Scientist: The binder covers a patch of strands and loops on an Actinomyces iron chaperone, where aromatic side chains lie among positively charged ones.

The target sequence is: MTTPIDDYLAGLGEADREALEQLRSTILVVIPGATERLAYNLPAFRVAGKVLARFAAYKDHLSYFPHSGTVLAGIEPGLLEGLDHASKGTLRFGVDTPLAPELVEALIRAKAREVGLDLAPSTS

The starting minibinder, 85 residues long, is: SELERRREAKLDRIVQALLKKAGPDNIMIEPQDDALIIFFKGDKDEDAEIVIDAKAKKVTVRHKKPKRATKLMLELAELARRLIQ

Backbone model:
Amino acid sequence: MTTPIDDYLAGLGEADREALEQLRSTILVVIPGATERLAYNLPAFRVAGKVLARFAAYKDHLSYFPHSGTVLAGIEPGLLEGLDHASKGTLRFGVDTPLAPELVEALIRAKAREVGLDLAPSTS
Amino acid sequence: SELERRREAKLDRIVQALLKKAGPDNIMIEPQDDALIIFFKGDKDEDAEIVIDAKAKKVTVRHKKPKRATKLMLELAELARRLIQ
């Protein structure tokens, strides 16, 4: 009963796996019905046929992929403070600098708006 | 859409072929908009990249040091070009 994302995470070092398991949990709070899969050999979360979240572990960093500079441009600048976003399609972070849950939710909702999906409101 | 799913499947096959040829620890894959950006870690990061656009059926190579990095990089780009058709 493992998903492809389970297999991906199991292949990582403990620190990377723990950090990305935490990110995975944060993503699933926002889109609990997402299908978990690999696309382009990277973890991806799909809703209604659209990928709304994607991440990877690399040798020297972790990455979240908004897929679009438009998505990043729509994020409240304070949420991006102190983060390395050297390209419009990539947000890089580390095990000691996790993405805030508020930022992850904003990224997912901005992507959903870009692809025309209405997600359930936050339950705050 | 069905067309988008077919493009994604084609990109998945291309990625698997590139990982097999280069070794999975030797390239990084960054999805951006409708394209994949492939970085080759065997030389300095950011020395070269391959841009694979399944919608345009186009593969572009950018590199700073063609003599050192380009042989394998050109082979990867050639493979991607063959598969994107």
């Amino acid at each position: 009963m493992t998903t492809p994302i389970d297999d991906y995470l199991a292949g990582l070092g403990e620190a990377d796996r723990e950090a990305l398991e935490q990110l995975r949990s944060t993503i699933l709070v926002v889109i609990p019905g997402a299908t978990e899969r690999l696309a382009y050999n990277l973890p991806a979360f799909r809703v209604a046929g659209k990928v709304l979240a994607r991440f990877a572990a690399y040798k020297d960093h972790l990455s979240y992929f908004p897929h679009s500079g438009t998505v990043l441009a729509g994020i409240e600048p304070g949420l991006l403070e102190g983060l390395d976003h050297a390209s419009k399609g990539t947000l890089r972070f580390g095990v000691d600098t996790p993405l805030a849950p508020e930022l992850v939710e904003a990224l997912i909702r901005a992507k959903a708006r870009e692809v025309g999906l209405d997600l359930a409101p936050s339950t705050s | 859409s069905e067309l988008e799913r077919r493009r994604e499947a084609k990109l998945d096959r291309i990625v698997q072929a590139l990982l097999k040829k280069a070794g999975p620890d030797n390239i990084m894959i960054e999805p951006q908009d409708d394209a994949l950006i492939i970085f080759f870690k065997g030389d300095k990061d950011e020395d070269a990249e391959i841009v694979i656009d399944a919608k345009a059926k186009k593969v572009t190579v950018r590199h700073k040091k063609p003599k050192r990095a380009t042989k394998l990089m050109l082979e990867l780009a050639e493979l991607a070009r063959r598969l994107i058709q």

How do they meet?

Colleague: The binder's first helix lies against target Y40, and its first strand runs past target Y58, F65 and H67. All structures and binding effects here are computed predictions, not experimental measurements.

Scientist: What does the binder mutant Q32E/F40R do?

Colleague: Binder Q32, in the first strand, rests on target G89, while binder F40, in the second, has no lasting contact. The predicted effect is positive, so this becomes the baseline, the best design so far. Neither new residue holds the target steadily, but binder E30 and F39 now meet target Y58, and E30 leaves target F65 and T90. The benefit may be indirect.

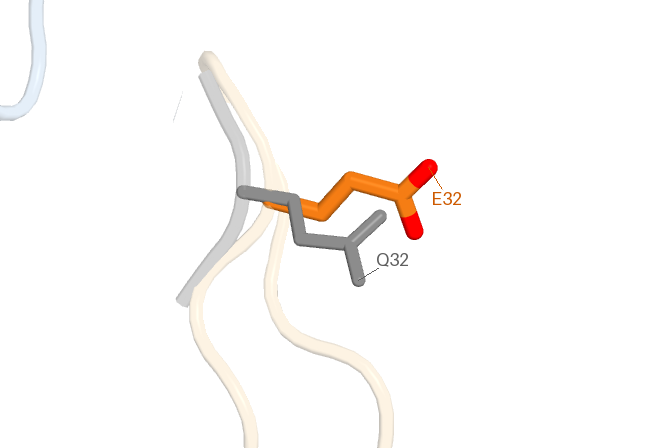
Q32E, with the old binder laid onto the new pose; old side chains are gray, new ones orange, and target residues, when close enough to draw, blue. Dashes in these pictures mark polar contacts in a single prediction; only those that persist from model to model count as bonds in the text.

Scientist: And M28F/L72R?

Colleague: M28, in the first strand, lies against target Y58; L72, in the second helix, has no steady target partner. The pair is expected to hurt, so the baseline stays. F28 still meets Y58, and binder E30 regains target F65, so the contacts don't explain the loss.

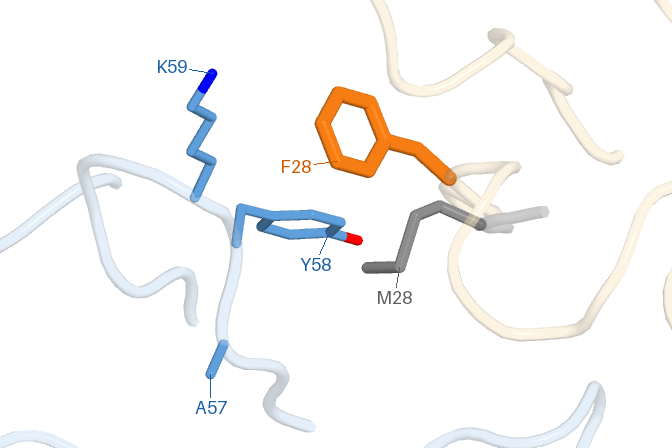
M28F beside target A57, Y58 and K59.

Scientist: What about E30V/K44R?

Colleague: E30 touches target Y58 and forms a salt bridge with target R92, while loop residue K44 makes no regular contact. This mutant is predicted to weaken binding. V30 sits against target Y58 and F65, but the bridge is gone and binder R44 approaches R92. Trading attraction for repulsion probably costs more than the packing returns.

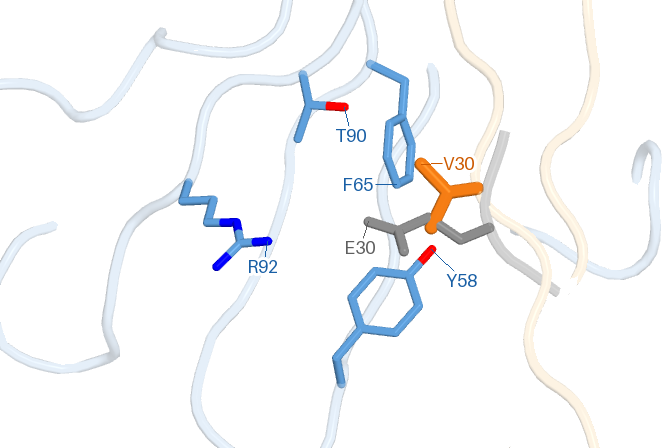
E30V with target Y58, F65, T90 and R92.

Scientist: How does E8F/L11W fare in the first helix?

Colleague: In this baseline E8 only grazes target Y40, and L11 leans on it. The predicted effect is strongly negative. Both new rings contact Y40, so more aromatic surface isn't enough; they may crowd the helix against the tyrosine.

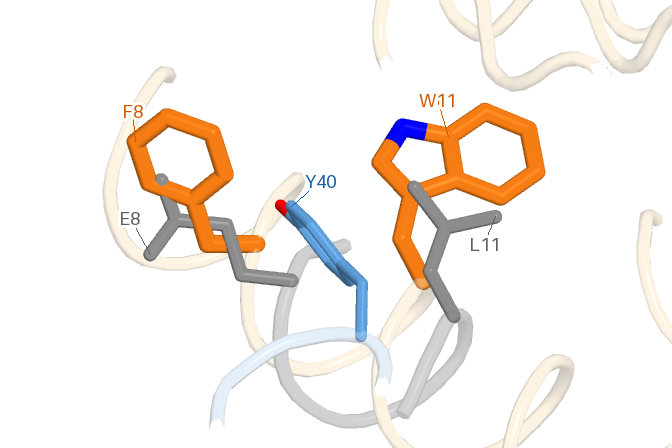
E8F/L11W around target Y40.

Scientist: What happens with D12E/M28E?

Colleague: D12 touches target Y40 and hydrogen-bonds to its backbone, and M28 rests on target Y58. These changes are expected to help, and both join the baseline. E12 keeps both interactions, while E28 just brushes target A57 and Y58. Glutamate's extra carbon may ease the reach to Y40, though neither change is tested alone.

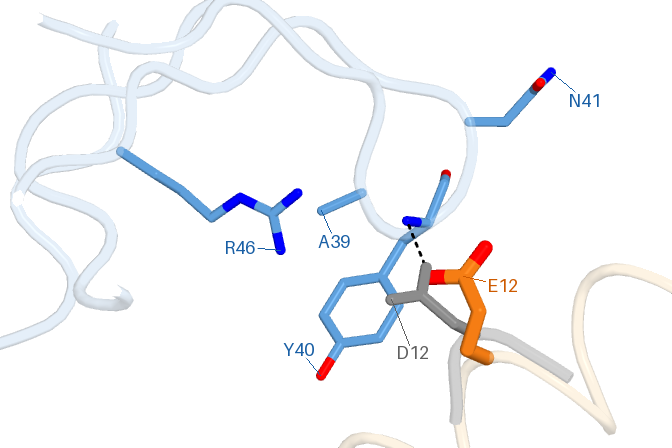
D12E with target A39, Y40, N41 and R46.

Scientist: And N26T/L74K?

Colleague: Neither N26, in a loop, nor L74, in the second helix, engages the target. The predicted effect is about neutral, and the baseline is unchanged. The replacements also lack steady contacts, which may be why, although binder R5 comes near the similarly charged target K50.

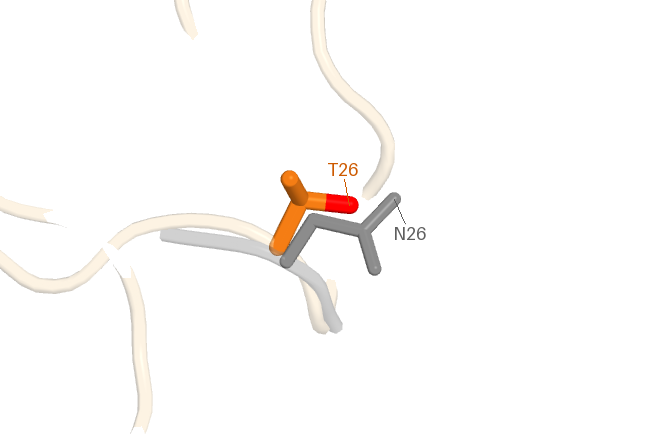
N26T, with no target residue close enough to draw.

Scientist: What does I29L/L36Y do?

Colleague: The backbone of I29 hydrogen-bonds to target Y58, and L36, in the second strand, touches target Y40. The mutant is predicted to weaken binding greatly. It has no reliable placement on the target, so new contacts can't be read. Altered branching and a larger ring might disrupt packing near Y40.

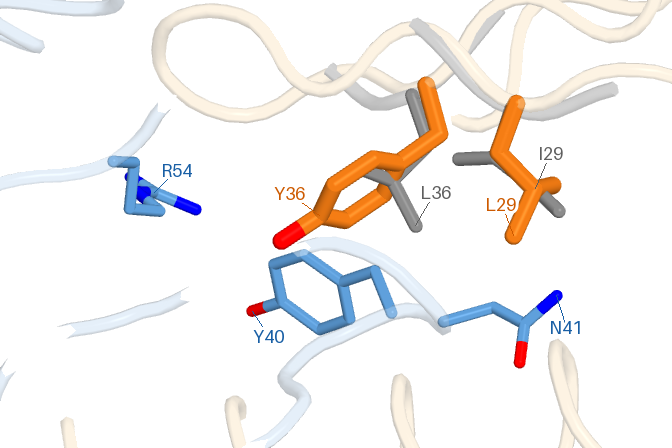
I29L/L36Y laid onto the earlier pose, with target Y40, N41 and R54.

Scientist: How about L11I/E12A?

Colleague: Both old residues press against target Y40, and E12 also bonds to its backbone. This is expected to hurt badly, and the binder's position becomes uncertain. Alanine cannot make that side-chain hydrogen bond, and isoleucine suits a helix less well than leucine; either could contribute.

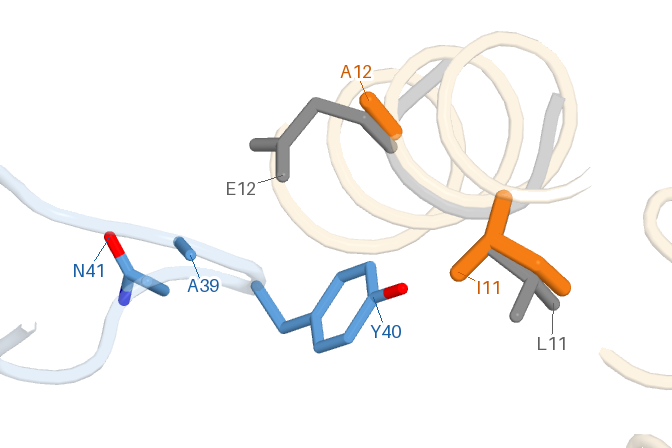
L11I/E12A laid onto the earlier pose, with target A39, Y40 and N41.

Scientist: And V15L/I29V?

Colleague: V15, in the first helix, contacts target Y40, and I29 has its backbone bond to target Y58. Here the predicted effect is negative. Both contacts survive, V29 adds target L42 and binder P31 adds Y40. However, binder E30 loses its salt bridge to target R92, which may outweigh those gains.

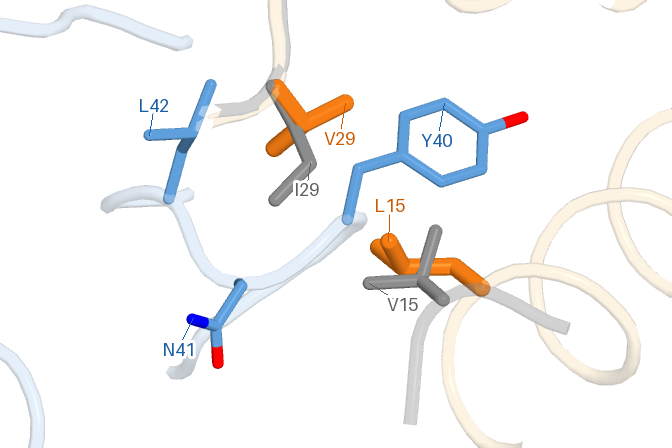
V15L/I29V near target Y40, N41 and L42.

Scientist: What comes of L19G/L36F?

Colleague: L19, in the first helix, lies on target N41, and L36 on target Y40. The pair is predicted to weaken binding sharply, and no dependable arrangement emerges. Glycine may loosen the helix. Both mutants with a ring at binder position 36 fare poorly, suggesting limited room, though each carries another change.

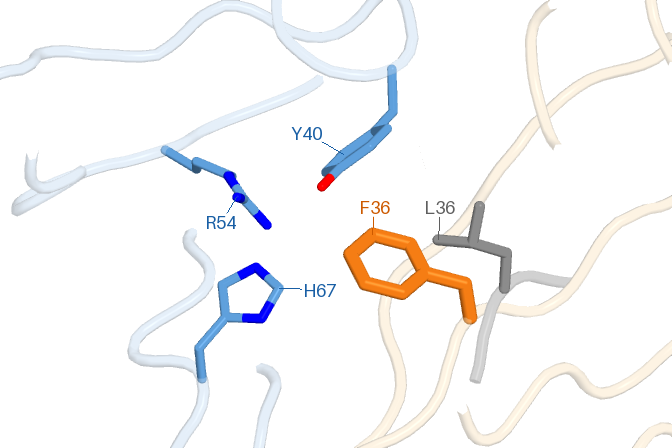
L36F with target Y40, R54 and H67.

Scientist: What about P31S/D33P in the first strand?

Colleague: P31 nestles against target L42 and F65, and D33 hydrogen-bonds to the backbone of target G89. The predicted effect is very negative, with no trustworthy model of the complex. Serine probably fills the hydrophobic site poorly, while proline at 33 removes a backbone hydrogen donor and could distort the strand.

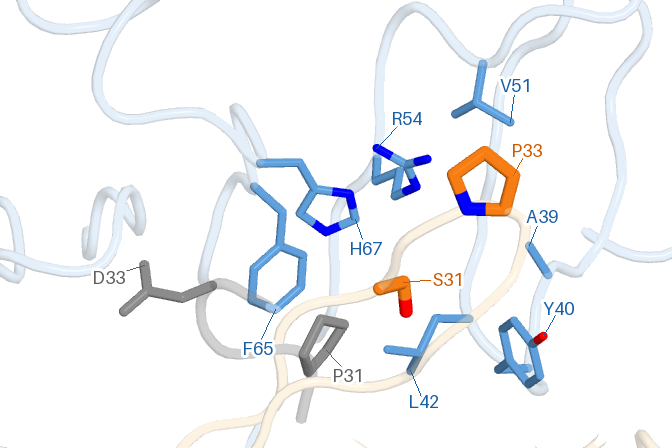
P31S/D33P with target residues including Y40, L42, R54, F65 and H67.

Scientist: And G42K/E46V/I50L?

Colleague: G42, in the second strand, bonds through its backbone to target K59; E46 and I50, in the third, have no stable target contacts. Together the changes are predicted to strengthen binding, giving a new baseline. K42 only skims target D60, and V46 and L50 make no steady contact, but the binder shifts. Its E4 bridges to target K50, Q16 hydrogen-bonds to target N41, and E28 settles on target Y58. Meanwhile binder E30 and F39 leave Y58, and L36 leaves target Y40. The new seating may account for the gain.

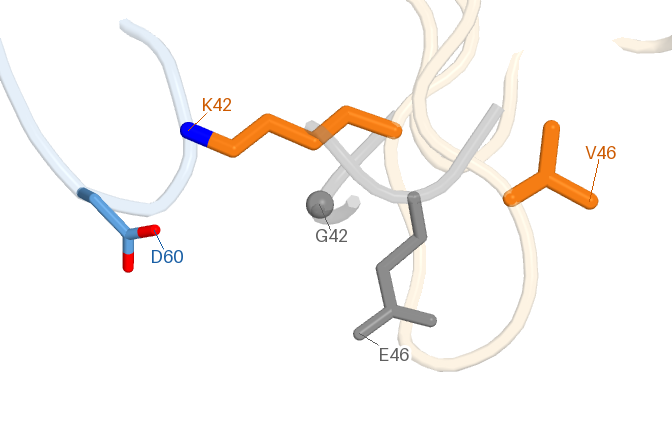
G42K/E46V near target D60, with the old binder laid onto the new pose.

Scientist: How does K55D/L72E/R81K compare?

Colleague: K55 is in a loop, L72 and R81 are in the second helix, and none holds the target. The mutant is expected to hurt a great deal. The replacements add no contacts, while binder E32 loses hydrogen bonds that it makes in this baseline to target G89 and T90. An effect transmitted through the binder's fold is plausible.

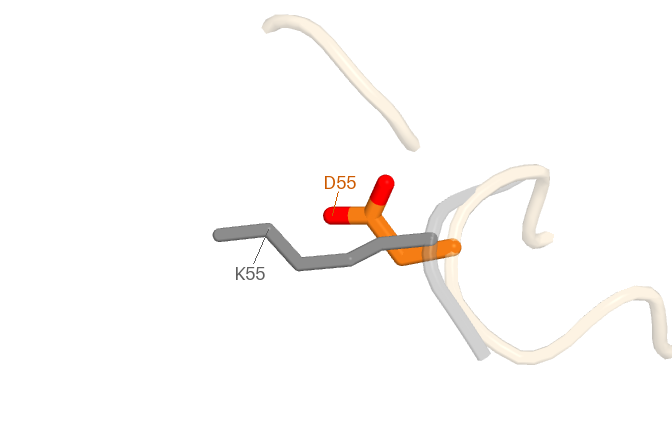
K55D, with no target residue near enough to show.

Scientist: And K55D in another pairing, I38R/K55D?

Colleague: I38, in the second strand, has no steady target partner, and neither does K55. The predicted effect is negative. Neither replacement gains one. Binder I29 picks up target Y40 and D34 bonds to target H67, but E32 lets go of target S87 and G89, possibly the costlier difference.

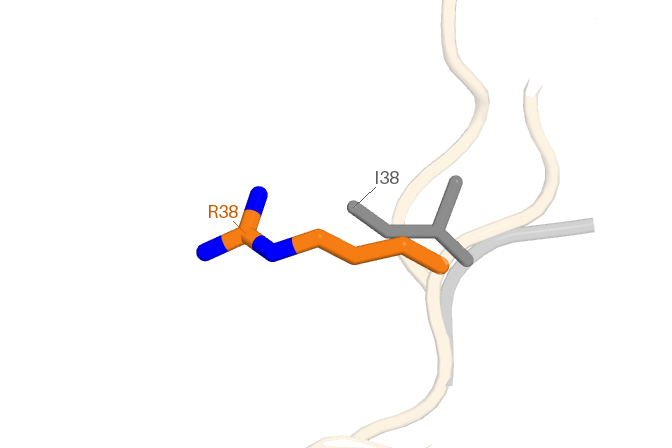
I38R, with no target residue within drawing range.

Scientist: What does E8A/I37V do?

Colleague: E8 now forms a salt bridge with target R46, and I37, in the second strand, contacts target Y40. This is predicted to weaken binding substantially. V37 keeps its contact, while A8 merely brushes Y40. Among other rearrangements, the bridge to R46 and the one from binder E4 to target K50 both disappear, probably loosening the first helix's hold.

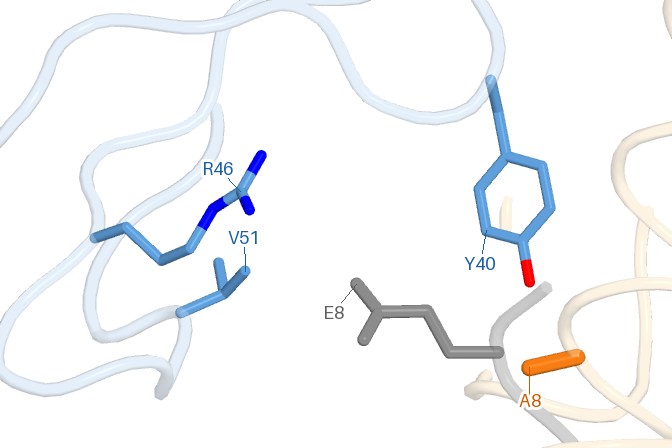
E8A with target Y40, R46 and V51.

Scientist: What about R62T/L72E?

Colleague: Neither R62, in the fourth strand, nor L72 contacts the target consistently. The predicted effect is strongly negative. The new residues stay out of contact. Binder E30 gains a bond to target T90, but Q16 loses target N41 and E32 loses target S68 and T90. Every mutant with a charge at 72 fares worse, hinting that leucine supports the fold, though none isolates it.

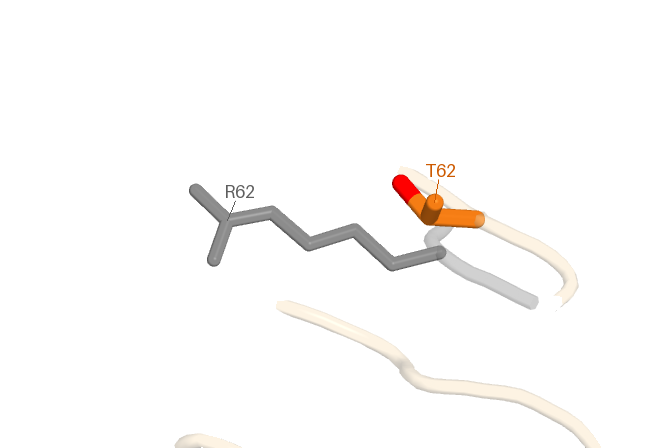
R62T, with no target residue close enough to appear.

Scientist: And P24N/K64E?

Colleague: P24, in a loop, and K64, in the fourth strand, have no lasting target contacts. The pair is expected to hurt considerably. Their replacements have none either. Despite new contacts with target T90 and H67, bonds to target N41, S68 and S87 vanish, and binder E28 nears the likewise negative target D60. How the changes cause this is unclear.

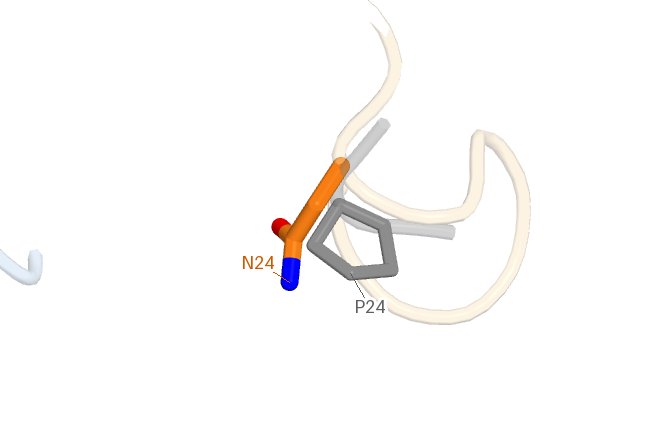
P24N, with no target residue near enough to draw.

Scientist: How does E4D/D33E fare?

Colleague: E4 pairs with target K50, and D33 rests on target S68. The mutant is predicted to weaken binding markedly. D4 loses the bridge, and E33 sits near negatively charged target E114. Binder E30 gains bonds to target S87 and T90, but E32 loses those to S68 and T90, and D34 loses its bridge to target K111. With charge preserved, side-chain length seems to matter.

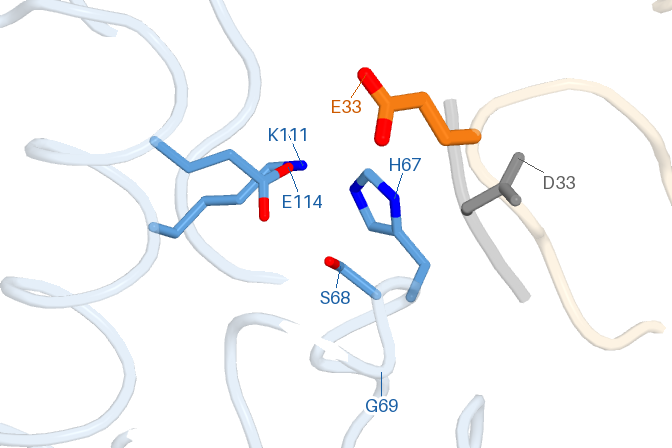
D33E with target H67, S68, G69, K111 and E114.

Scientist: What happens with E8G/E28K?

Colleague: E8 bridges to target R46, and E28 lies against target Y58. This is expected to hurt severely. K28 keeps Y58 and binder L36 regains target Y40, but G8 hardly reaches Y40. The bridges to target R46 and K50 go, along with contacts to target N41 and L42. Lost charge pairing and a floppier helix are plausible causes, though the charge reversal at 28 could contribute.

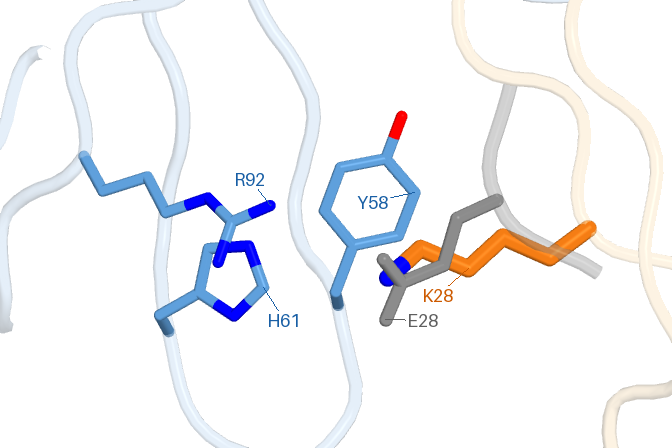
E28K with target Y58, H61 and R92.

Scientist: Which design comes out best overall?

Colleague: The one carrying D12E/M28E/Q32E/F40R/G42K/E46V/I50L. Relative to the start, their combined predicted effect is strongly positive, and the interface is modelled with confidence.

Its sequence is: SELERRREAKLERIVQALLKKAGPDNIEIEPEDDALIIFRKKDKDVDAELVIDAKAKKVTVRHKKPKRATKLMLELAELARRLIQ

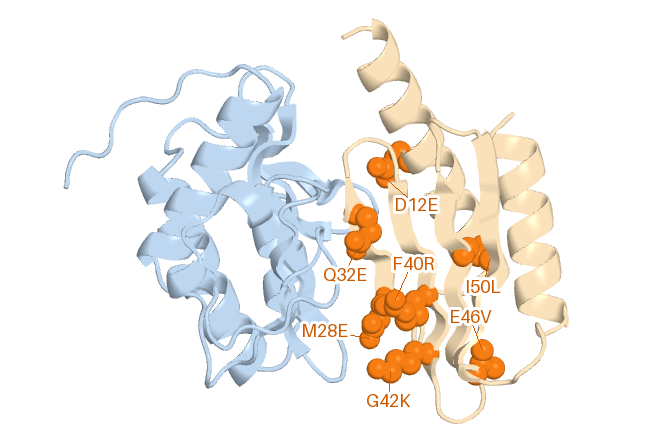
The whole final complex, with the target pale blue, the binder pale orange and side chains that differ from the start as orange spheres.

Scientist: So what does this target want from a binder?

Colleague: The predictions favor aliphatic side chains around target Y40, from binder L11, V15 and I37, with E12 bonding to its backbone and Q16 to target N41. In the first strand, they favor I29 bonding through its backbone to target Y58, P31 tucked against target L42 and F65, and E32 hydrogen-bonding to the target loop from S87 to T90. Acidic residues meet the target's positive charges: binder E4, E8, E30 and D34 pair with target K50, R46, R92 and K111, respectively.

They disfavor removing the glutamates at 8, 12 or 30, shortening E4, placing aromatic rings at 8, 11 or 36, moving the strand's proline, and putting a charge at 72, even though that position makes no steady target contact. Since every mutant combines changes, these preferences for individual positions remain inferences.